# Reading an antibody interface with PPT2

The target is human lysosomal thioesterase PPT2: SYKPVIVVHGLFDSSYSFRHLLEYINETHPGTVVTVLDLFDGRESLRPLWEQVQGFREAVVPIMAKAPQGVHLICYSQGGLVCRALLSVMDDHNVDSFISLSSPQMGQYGDTDYLKWLFPTSMRSNLYRICYSPWGQEFSICNYWHDPHHDDLYLNASSFLALINGERDHPNATVWRKNFLRVGHLVLIGGPDDGVITPWQSSFFGFYDANETVLEMEEQLVYLRDSFGLKTLLARGAIVRCPMAGISHTAWHSNRTLYETCIEPWLS

The starting antibody Fv, numbered sequentially along each chain: VH: QVQLVQSGAEVKKPGSSVKVSCKASGGTFSSYAISWVRQAPGQGLEYLGYIIPIFGTAHYNEKFKGRVTITADKSTSTAYMELSSLRSEDTAVYYCARVDYDEFGSYGMDVWGQGTMVTVSS VL: DVVMTQSPLSLPVTLGQPASISCRSSQSLVYSDGNTYLNWFQQRPGQSPRRLIYKVSDRDSGVPDRFSGSGSGTDFTLKISRVEAEDVGVYYCMQGTHWPYTFGQGTKLEIK

Predicted starting complex, target first:
């Protein structure tokens, strides 16, 4: 039988978005228990990411306890950051495949379609002013906002991303790295036509330098210092990169070719 | 030159709701945090919550969870605070206030509205 | 919630004399960015609060230099070097480091 699958949704999202993904899993892996966690839905997804991590931790414990042979995580968009933090804080997780579905793993620096709809004027060059403050850090978007032109503010003020990436000292960093390294596979999915994740290479642990030139994962300080285990995972052969063009941000969980190519092989 | 102008005083019965408006003029609205703070007669200040209009959602003091709703309309540069299931203890002046920022961050509430008296009596 | 404790709660002062108001927090107000989000507000009779001091010691625009703020960590002070008649009102400290943000009880400054 197949390992249970736990699905974690993204910003302004809910469990309803994943019905096609559920259909695909049922077709290729009959009998698989799939749980789409119904927490922090819609506007609740703007709550601080550490609050979300705590809530999702409480929800996954009984699922993992019923599956001693392991579980898989499929984590979409903002949900991929929630899941990565979850794997760091849980010393008893039994996750085999962590499938990161177009998640801003190194942060976000872009005017999303959502932000443009609400505020037609570009805001990306000015969001650091509110985001790198206590008021801003109470919202999930600001927890992973990463302005490459104000990196020192990011490093000092980020209450979430700079910590889970090991970019700012934390007393638990060694334990978090040890816990994260217990994952069997890290499956990174994303693509150039996403339209929301900016730069799209954030889904592969790439990000902008100060000139907005994308540095790939292996060029990042967090990789080179092995701050949370990326270098160790790569050396172990545990990182799978699955880029796919032609998929917009809202279509990752409803594209059959994407599922068959990038997700299905990892649902043992 | 930034001003916050609030709606007028209200007298309400217990169990009803009140919605107070806060219109910003003479400056930027969407990227500032707009806070709501109340002051019962002869008492101190109590923080209800705030909204950052570009995110379209508010952050609430848990003490008021379920009774307070804070919203914003960027097209009119107006924030709203609605308090439901009113009790006599909710009699207070309700203020909105803007949180300022500069190129190094946000620091606190630099501009306050004039206040809106809400009286809850039977 | 972070408790902000002001002392004294009532402060009668002779015109022209100094005044000092203490504010203590139940935990450190130093945020992860190195800033201390401690503010002081003045509320004159019948008026809205107005900010005097932010970041412990930075004076807001238009605030006379007789007002000064100091302190660190958990202990903070607002000083008025020479009290004037227009200074009558209630003074509040507020912390903006730990949600939910909280105010001190207030200190009523009166001319005796």
């Amino acid at each position: 039988s197949y390992k249970p699958v736990i699905v974690v949704h993204g910003l302004f999202d809910s469990s309803y978005s994943f019905r096609h993904l559920l259909e695909y899993i049922n077709e290729t892996h009959p009998g698989t228990v799939v749980t789409v966690l119904d927490l922090f839905d819609g506007r609740e997804s703007l709550r601080p990411l550490w609050e979300q991590v705590q809530g999702f931790r409480e929800a996954v414990v009984p699922i993992m306890a019923k599956a001693p042979q392991g579980v898989h995580l499929i984590c979409y968009s903002q949900g991929g950051l929630v899941c990565r933090a979850l794997l760091s804080v849980m010393d008893d997780h039994n996750v085999d495949s962590f499938i990161s579905l177009s998640s801003p793993q190194m942060g976000q620096y872009g005017d999303t379609d959502y932000l443009k709809w609400l505020f037609p004027t570009s805001m990306r060059s000015n969001l650091y002013r509110i985001c790198y403050s206590p008021w801003g850090q109470e919202f999930s978007i600001c927890n992973y906002w990463h302005d490459p032109h104000h990196d020192d503010l990011y490093l000092n003020a980020s209450s979430f991303l700079a910590l889970i990436n090991g970019e700012r000292d934390h007393p638990n960093a060694t334990v978090w790295r040890k816990n994260f390294l217990r994952v069997g596979h890290l499956v990174l999915i994303g693509g150039p036509d996403d339209g929301v994740i900016t730069p799209w290479q954030s889904s592969f642990f790439g990000f902008y330098d100060a000139n907005e030139t994308v540095l790939e994962m292996e060029e990042q300080l967090v990789y080179l210092r092995d701050s949370f285990g990326l270098k160790t995972l790569l050396a172990r052969g545990a990182i799978v990169r699955c880029p796919m063009a032609g998929i917009s941000h809202t279509a990752w969980h409803s594209n059959r070719t994407l599922y068959e190519t990038c997700i299905e092989p990892w649902l043992s | 030159q930034v001003q916050l102008v609030q709606s007028g005083a209200e007298v309400k019965k217990p169990g009803s709701s009140v919605k107070v408006s806060c219109k910003a003029s003479g400056g930027t609205f969407s990227s500032y945090a707009i806070s709501w703070v109340r002051q019962a007669p002869g008492q101190g200040l109590e923080y209800l919550g705030y909204i950052i209009p570009i995110f379209g959602t508010a952050h609430y003091n848990e003490k008021f969870k379920g009774r307070v709703t804070i919203t914003a309309d960027k097209s009119t540069s107006t924030a709203y605070m609605e308090l439901s299931s009113l009790r006599s203890e909710d009699t207070a002046v309700y203020y909105c206030a803007r949180v300022d920022y500069d190129e190094f961050g946000s620091y606190g509430m630099d501009v306050w509205g004039q206040g809106t008296m809400v009286t809850v009596s039977s | 919630d972070v408790v902000m404790t002001q002392s004294p709660l009532s402060l009668p002062v002779t015109l022209g004399q100094p005044a000092s108001i203490s504010c203590r927090s139940s935990q450190s107000l130093v945020y992860s960015d190195g800033n201390t989000y401690l503010n002081w507000f003045q509320q004159r009779p019948g008026q809205s609060p107005r900010r005097l001091i932010y970041k412990v010691s930075d004076r807001d625009s238009g605030v006379p230099d007789r007002f000064s703020g100091s302190g660190s960590g958990t202990d903070f002070t607002l000083k008025i070097s020479r009290v004037e008649a227009e200074d009558v009102g209630v003074y509040y400290c507020m912390q903006g480091t730990h949600w939910p943000y909280t105010f001190g009880q207030g200190t009523k400054l009166e001319i005796k």

Nothing here rests on experiment: structures and outcomes alike are computed predictions.

## CDR-H1, CDR-L1 and the area around target E138

Is H:S31->V in the heavy chain, with L:Y37->G in the light chain, a gain or a loss for binding, in your view?

Prediction: Seemingly a large loss, so the starting design remains our reference. H:V31 settles against target F119 and M123 (target residues carry no prefix), whereas serine only grazed M123 and I130. Glycine, however, gives up the contact of L:Y37 with P134. The missing ring is a plausible cause, though the mutations are not tested apart.

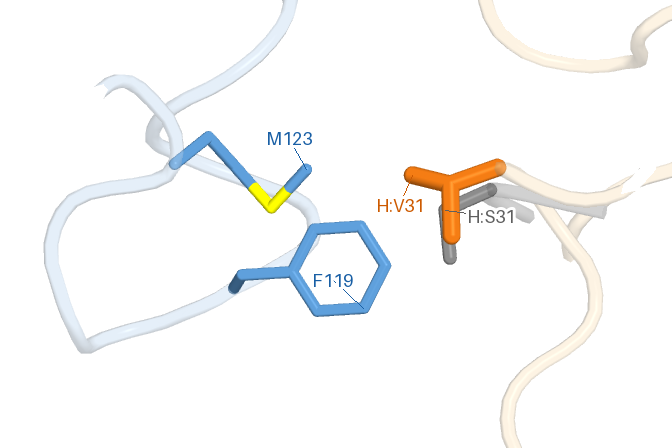
H:S31->V beside F119 and M123, with the old side chain gray, the new one orange and target residues blue. Only one of the repeated predictions is pictured each time, with dashes for its possible hydrogen bonds; only those that persist from model to model count as bonds in the text.

Would H:H59->N with H:Y101->W be a step backward for this binder?

Prediction: No, more like standing still, and the reference stays. In CDR-H2, asparagine still touches E138 but lacks histidine's hydrogen bond to it and its contact with F139. In CDR-H3, tryptophan keeps R129, reaches I130 and hydrogen-bonds to S133. These changes may offset each other.

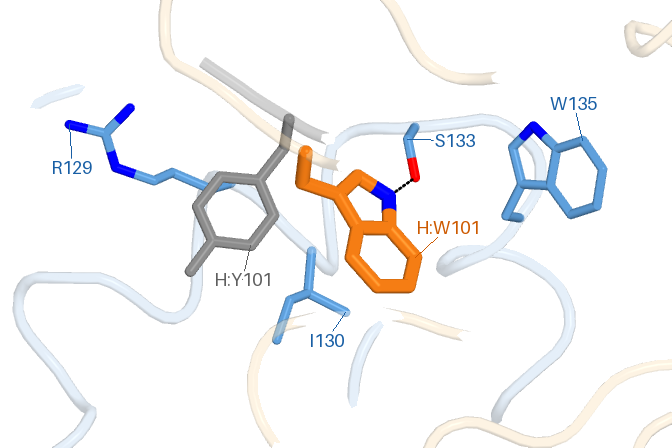
H:Y101->W with target R129, I130, S133 and W135.

Could H:T57->A with H:H59->N weaken the interaction with the target?

Prediction: Unlikely; it should stay similar, and neither is kept. Threonine rested against R43, L46 and F139, while the smaller alanine retains only F139. H:N59 trades histidine's contacts with E138 and F139 for a hydrogen bond to R47.

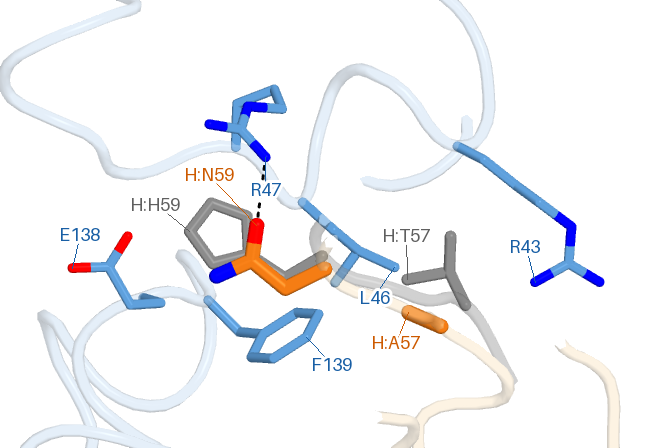
H:T57->A and H:H59->N among target R43, L46, R47, E138 and F139.

Would you call H:H59->N with L:T97->R a gain or a loss?

Prediction: Seemingly a gain, and this mutant becomes the reference. H:N59 now hydrogen-bonds to R47 as well as E138, which suits an amide able both to accept and to donate. L:R97 in CDR-L3 only brushes P134, as threonine did. Since asparagine brought no net gain in its earlier pairings, we cannot credit it alone.

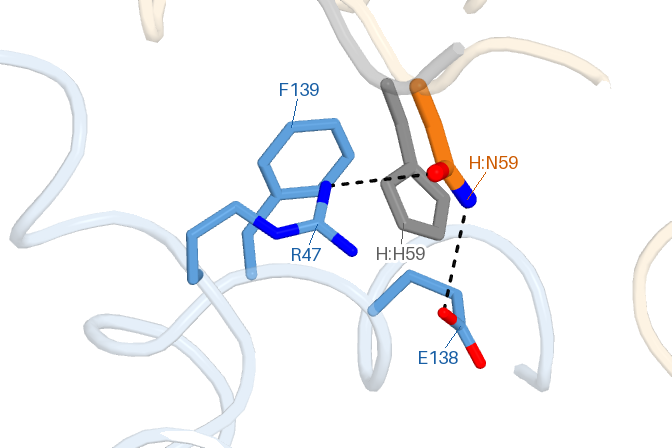
H:H59->N with target R47, E138 and F139.

## Aromatic residues around target P134 and W135

Would H:Y50->W with L:R97->T set this binder back?

Prediction: Yes, modelled binding worsens sharply, and the reference stands. H:Y50 in CDR-H2 lay against W135 and F139 and hydrogen-bonded to the W135 backbone, while L:R97 hardly met the target. The mutant cannot be placed reliably, so its contacts are unknown. Earlier designs tolerated L:T97, which points suspicion at tryptophan, bulkier than tyrosine and without its hydroxyl.

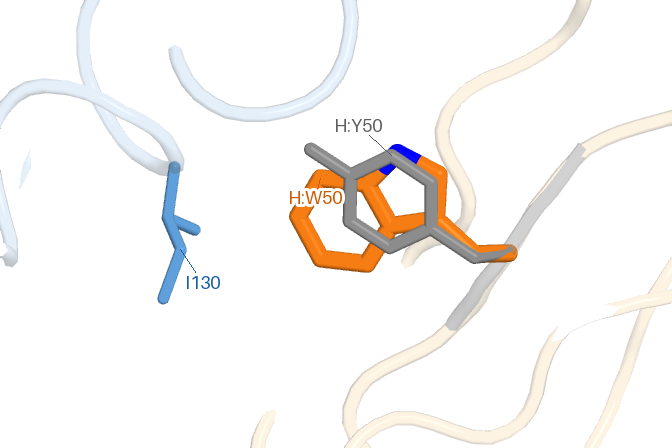
H:Y50->W near target I130, with the old binder laid onto the new pose.

Could H:Y101->F with L:Y31->W weaken the interaction?

Prediction: Unlikely; it should strengthen it, and both join the reference. H:F101 extends tyrosine's contact with R129 to I130, S133 and W135. In CDR-L1, L:W31 gives up a hydrogen bond to the A157 backbone but covers Y132, S133 and Q137 along with P134 and A157. H:Y107 also comes to lie against S133 and P134. Broader aromatic packing probably explains the gain, though each mutation's share is unknown.

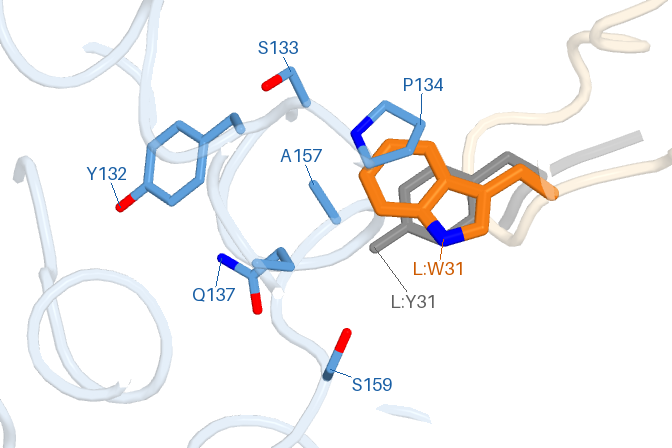
L:Y31->W with target Y132, S133, P134, Q137 and A157.

## The patches around target N156 and F119

What is your view of L:S32->R: a gain or a loss for binding?

Prediction: Seemingly a loss, so serine stays. This CDR-L1 serine hydrogen-bonds to the N156 backbone. Arginine keeps that bond, adds another to the A157 backbone and lies along N156, A157 and S159. Yet it brings positive charge close to R168, and H:Y107 loses S133 and P134. In this setting, those costs may outweigh the added contacts.

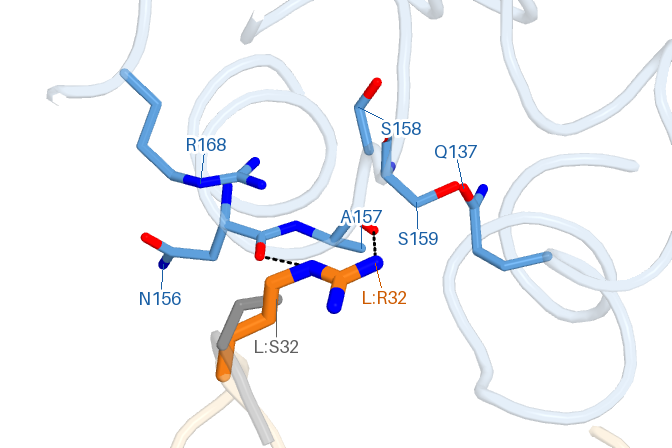
L:S32->R with target N156, A157, S159 and R168.

Would H:I54->L be a step backward?

Prediction: No, predicted binding stands about still, and isoleucine is retained. Both side chains reach from CDR-H2 to F119 and M123. Leucine adds L115, while its neighbour H:F55 loses I141. This greasy patch appears to accept either shape.

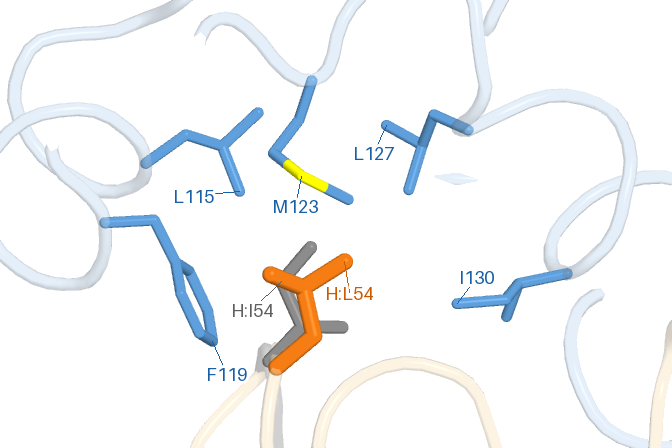
H:I54->L among target L115, F119, M123, L127 and I130.

Could H:F104->Y, L:S32->R and L:K55->E together loosen the hold on the target?

Prediction: Yes, they likely weaken it, and none is carried forward. Neither H:104 in CDR-H3 nor L:55 in CDR-L2 makes lasting contact before or after mutation. L:R32 again adds packing around N156 while approaching R168. Arginine alone could account for the decline, as it produced one by itself on this reference.

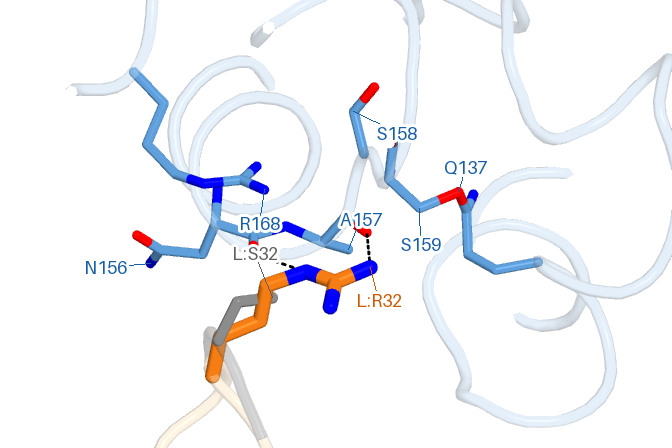
L:S32->R beside target N156, A157, S159 and R168.

## CDR-H2 and CDR-L3 at target E138

Would you judge H:G56->E, L:S32->R and L:Y101->R together a gain or a loss?

Prediction: Seemingly neither; a wash, leaving the reference unchanged. H:E56 preserves glycine's backbone hydrogen bond to R43. L:R32 exchanges serine's bond to the N156 backbone for one to A157 and again sits near R168. In CDR-L3, L:R101 keeps tyrosine's contact with W135 and adds a salt bridge to E138. A benefit there could be masking a cost elsewhere.

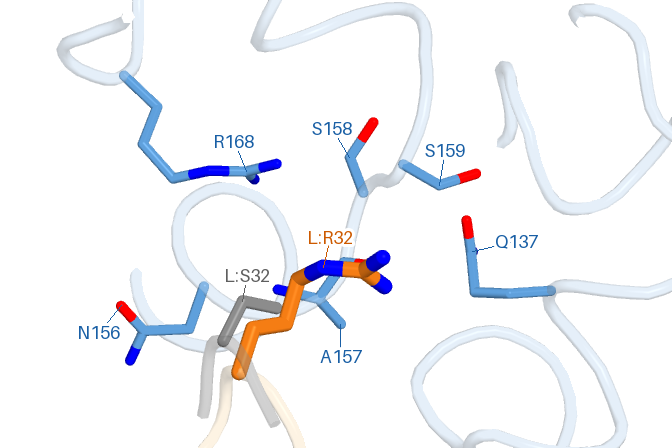
L:S32->R shown with target Q137, N156, A157 and R168.

Would H:T57->A with L:Y101->R be a step backward?

Prediction: No, a predicted step forward, and this mutant is the new reference. H:A57 touches L46 and F139, just as threonine did in the outgoing reference. L:R101 stays against W135 and forms the salt bridge to E138 that tyrosine could not, while H:Y50 hydrogen-bonds to E138 and H:N59 to both E138 and R47. Arginine suits such a spot because it can lie along an aromatic ring while pairing with an acid. This polar network is the likely explanation, although alanine may contribute.

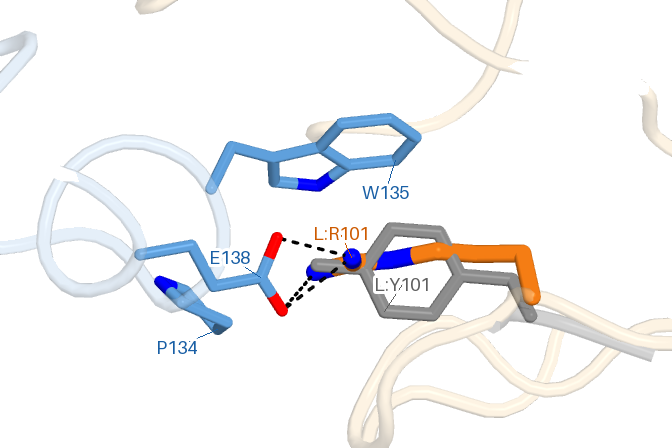
L:Y101->R with target P134, W135 and E138.

## CDR-L1 and the loops beside target W135

Could L:S32->R, L:G96->S and L:R97->T weaken the interaction?

Prediction: Unlikely; it should stay similar, so the reference holds. L:R32 replaces serine's hydrogen bond with packing along N156, A157 and S159, close to R168. In CDR-L3, L:S96 leans on W135, which glycine only skimmed, and L:T97 is as marginal to P134 as arginine was. H:N59 loses its bond to E138, perhaps cancelling the added packing.

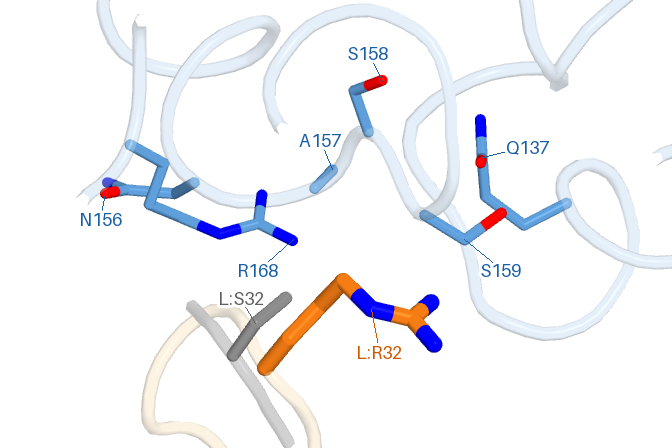
L:S32->R near target N156, A157, S159 and R168.

And H:G108->P with L:S32->R: would you expect a gain or a loss?

Prediction: Apparently neither, and neither mutation is adopted. Proline brings a CDR-H3 position that had no stable contact against W135. L:R32 keeps serine's backbone bond to N156 and adds one to A157, still near R168. Meanwhile H:F55 loses I130 and F139, and H:N59 its bond to E138, so contacts seem merely redistributed.

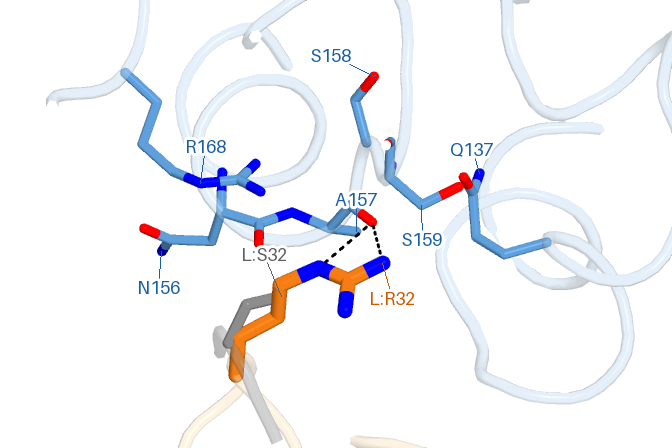
L:S32->R alongside target N156, A157, S158 and R168.

Would L:S32->R alone be a step backward on the present reference?

Prediction: No, more like standing still in computed binding, and serine remains. Arginine bonds to the A157 backbone in place of N156 and packs along the same stretch near R168. The same mutation was harmful earlier, so its cost depends on the background. Every mutant that tolerates it carries L:R101, but the contacts do not establish why.

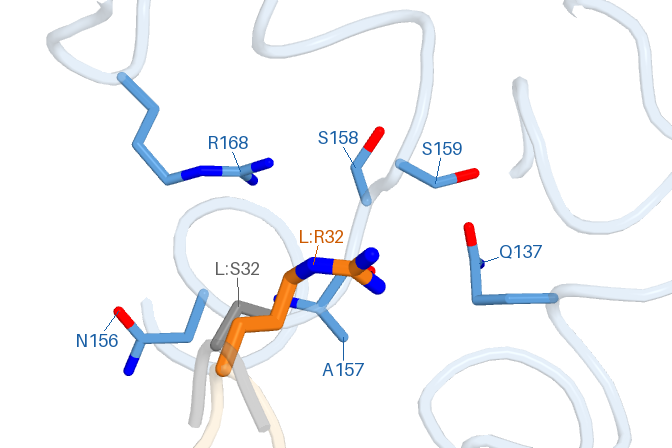
L:S32->R with target Q137, N156, A157, S159 and R168.

Could L:G96->S by itself weaken the interaction?

Prediction: Unlikely; it should remain much the same, and glycine is kept. Serine firms up a glancing contact with W135, but E138 loses its hydrogen bond with H:N59 and its contact with L:W99. There appears to be room for a small side chain, with no net reward.

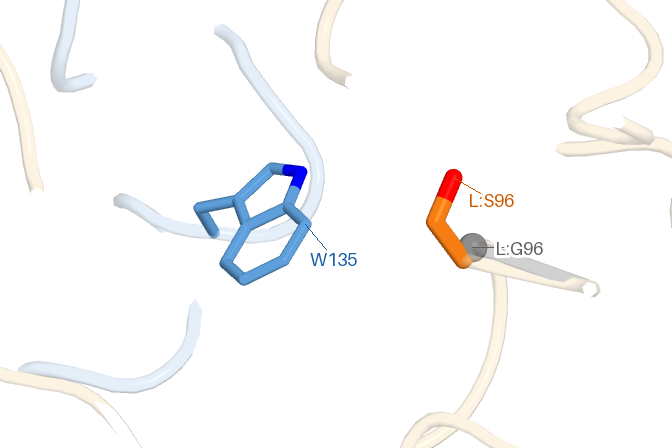
L:G96->S beside target W135.

## The interface as a whole

The best design is the reference established by H:T57->A with L:Y101->R. It also carries H:H59->N, L:T97->R, H:Y101->F and L:Y31->W, and it is predicted to bind far better than the start.

Its sequence: VH: QVQLVQSGAEVKKPGSSVKVSCKASGGTFSSYAISWVRQAPGQGLEYLGYIIPIFGAANYNEKFKGRVTITADKSTSTAYMELSSLRSEDTAVYYCARVDFDEFGSYGMDVWGQGTMVTVSS VL: DVVMTQSPLSLPVTLGQPASISCRSSQSLVWSDGNTYLNWFQQRPGQSPRRLIYKVSDRDSGVPDRFSGSGSGTDFTLKISRVEAEDVGVYYCMQGRHWPRTFGQGTKLEIK

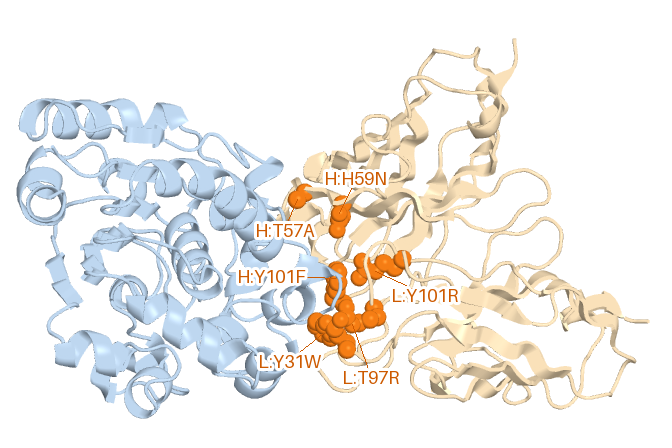
The final complex, with the target pale blue, the binder pale orange and side chains that differ from the start as orange spheres.

What, then, does PPT2 want from a binder? The predictions favor broad aromatic cover from R129 to Q137, supplied by H:F101, H:Y107, L:W31 and L:Y37. Beside it they favor hydrophobic side chains at H:52, H:54 and H:55 against F119, I130, F139 and their neighbours, with isoleucine or leucine serving at H:54 and alanine sufficing at H:57. Around E138 they favor complementary polar groups: arginine at L:101, asparagine at H:59 and tyrosine at H:50. The gains all come from paired mutations, so the support is for these combinations.

The predictions argue against glycine at L:37 and tryptophan at H:50, each part of a mutant that fares far worse. Arginine at L:32, near target R168, is at best neutral despite its added contacts, so they favor leaving a small, uncharged serine there.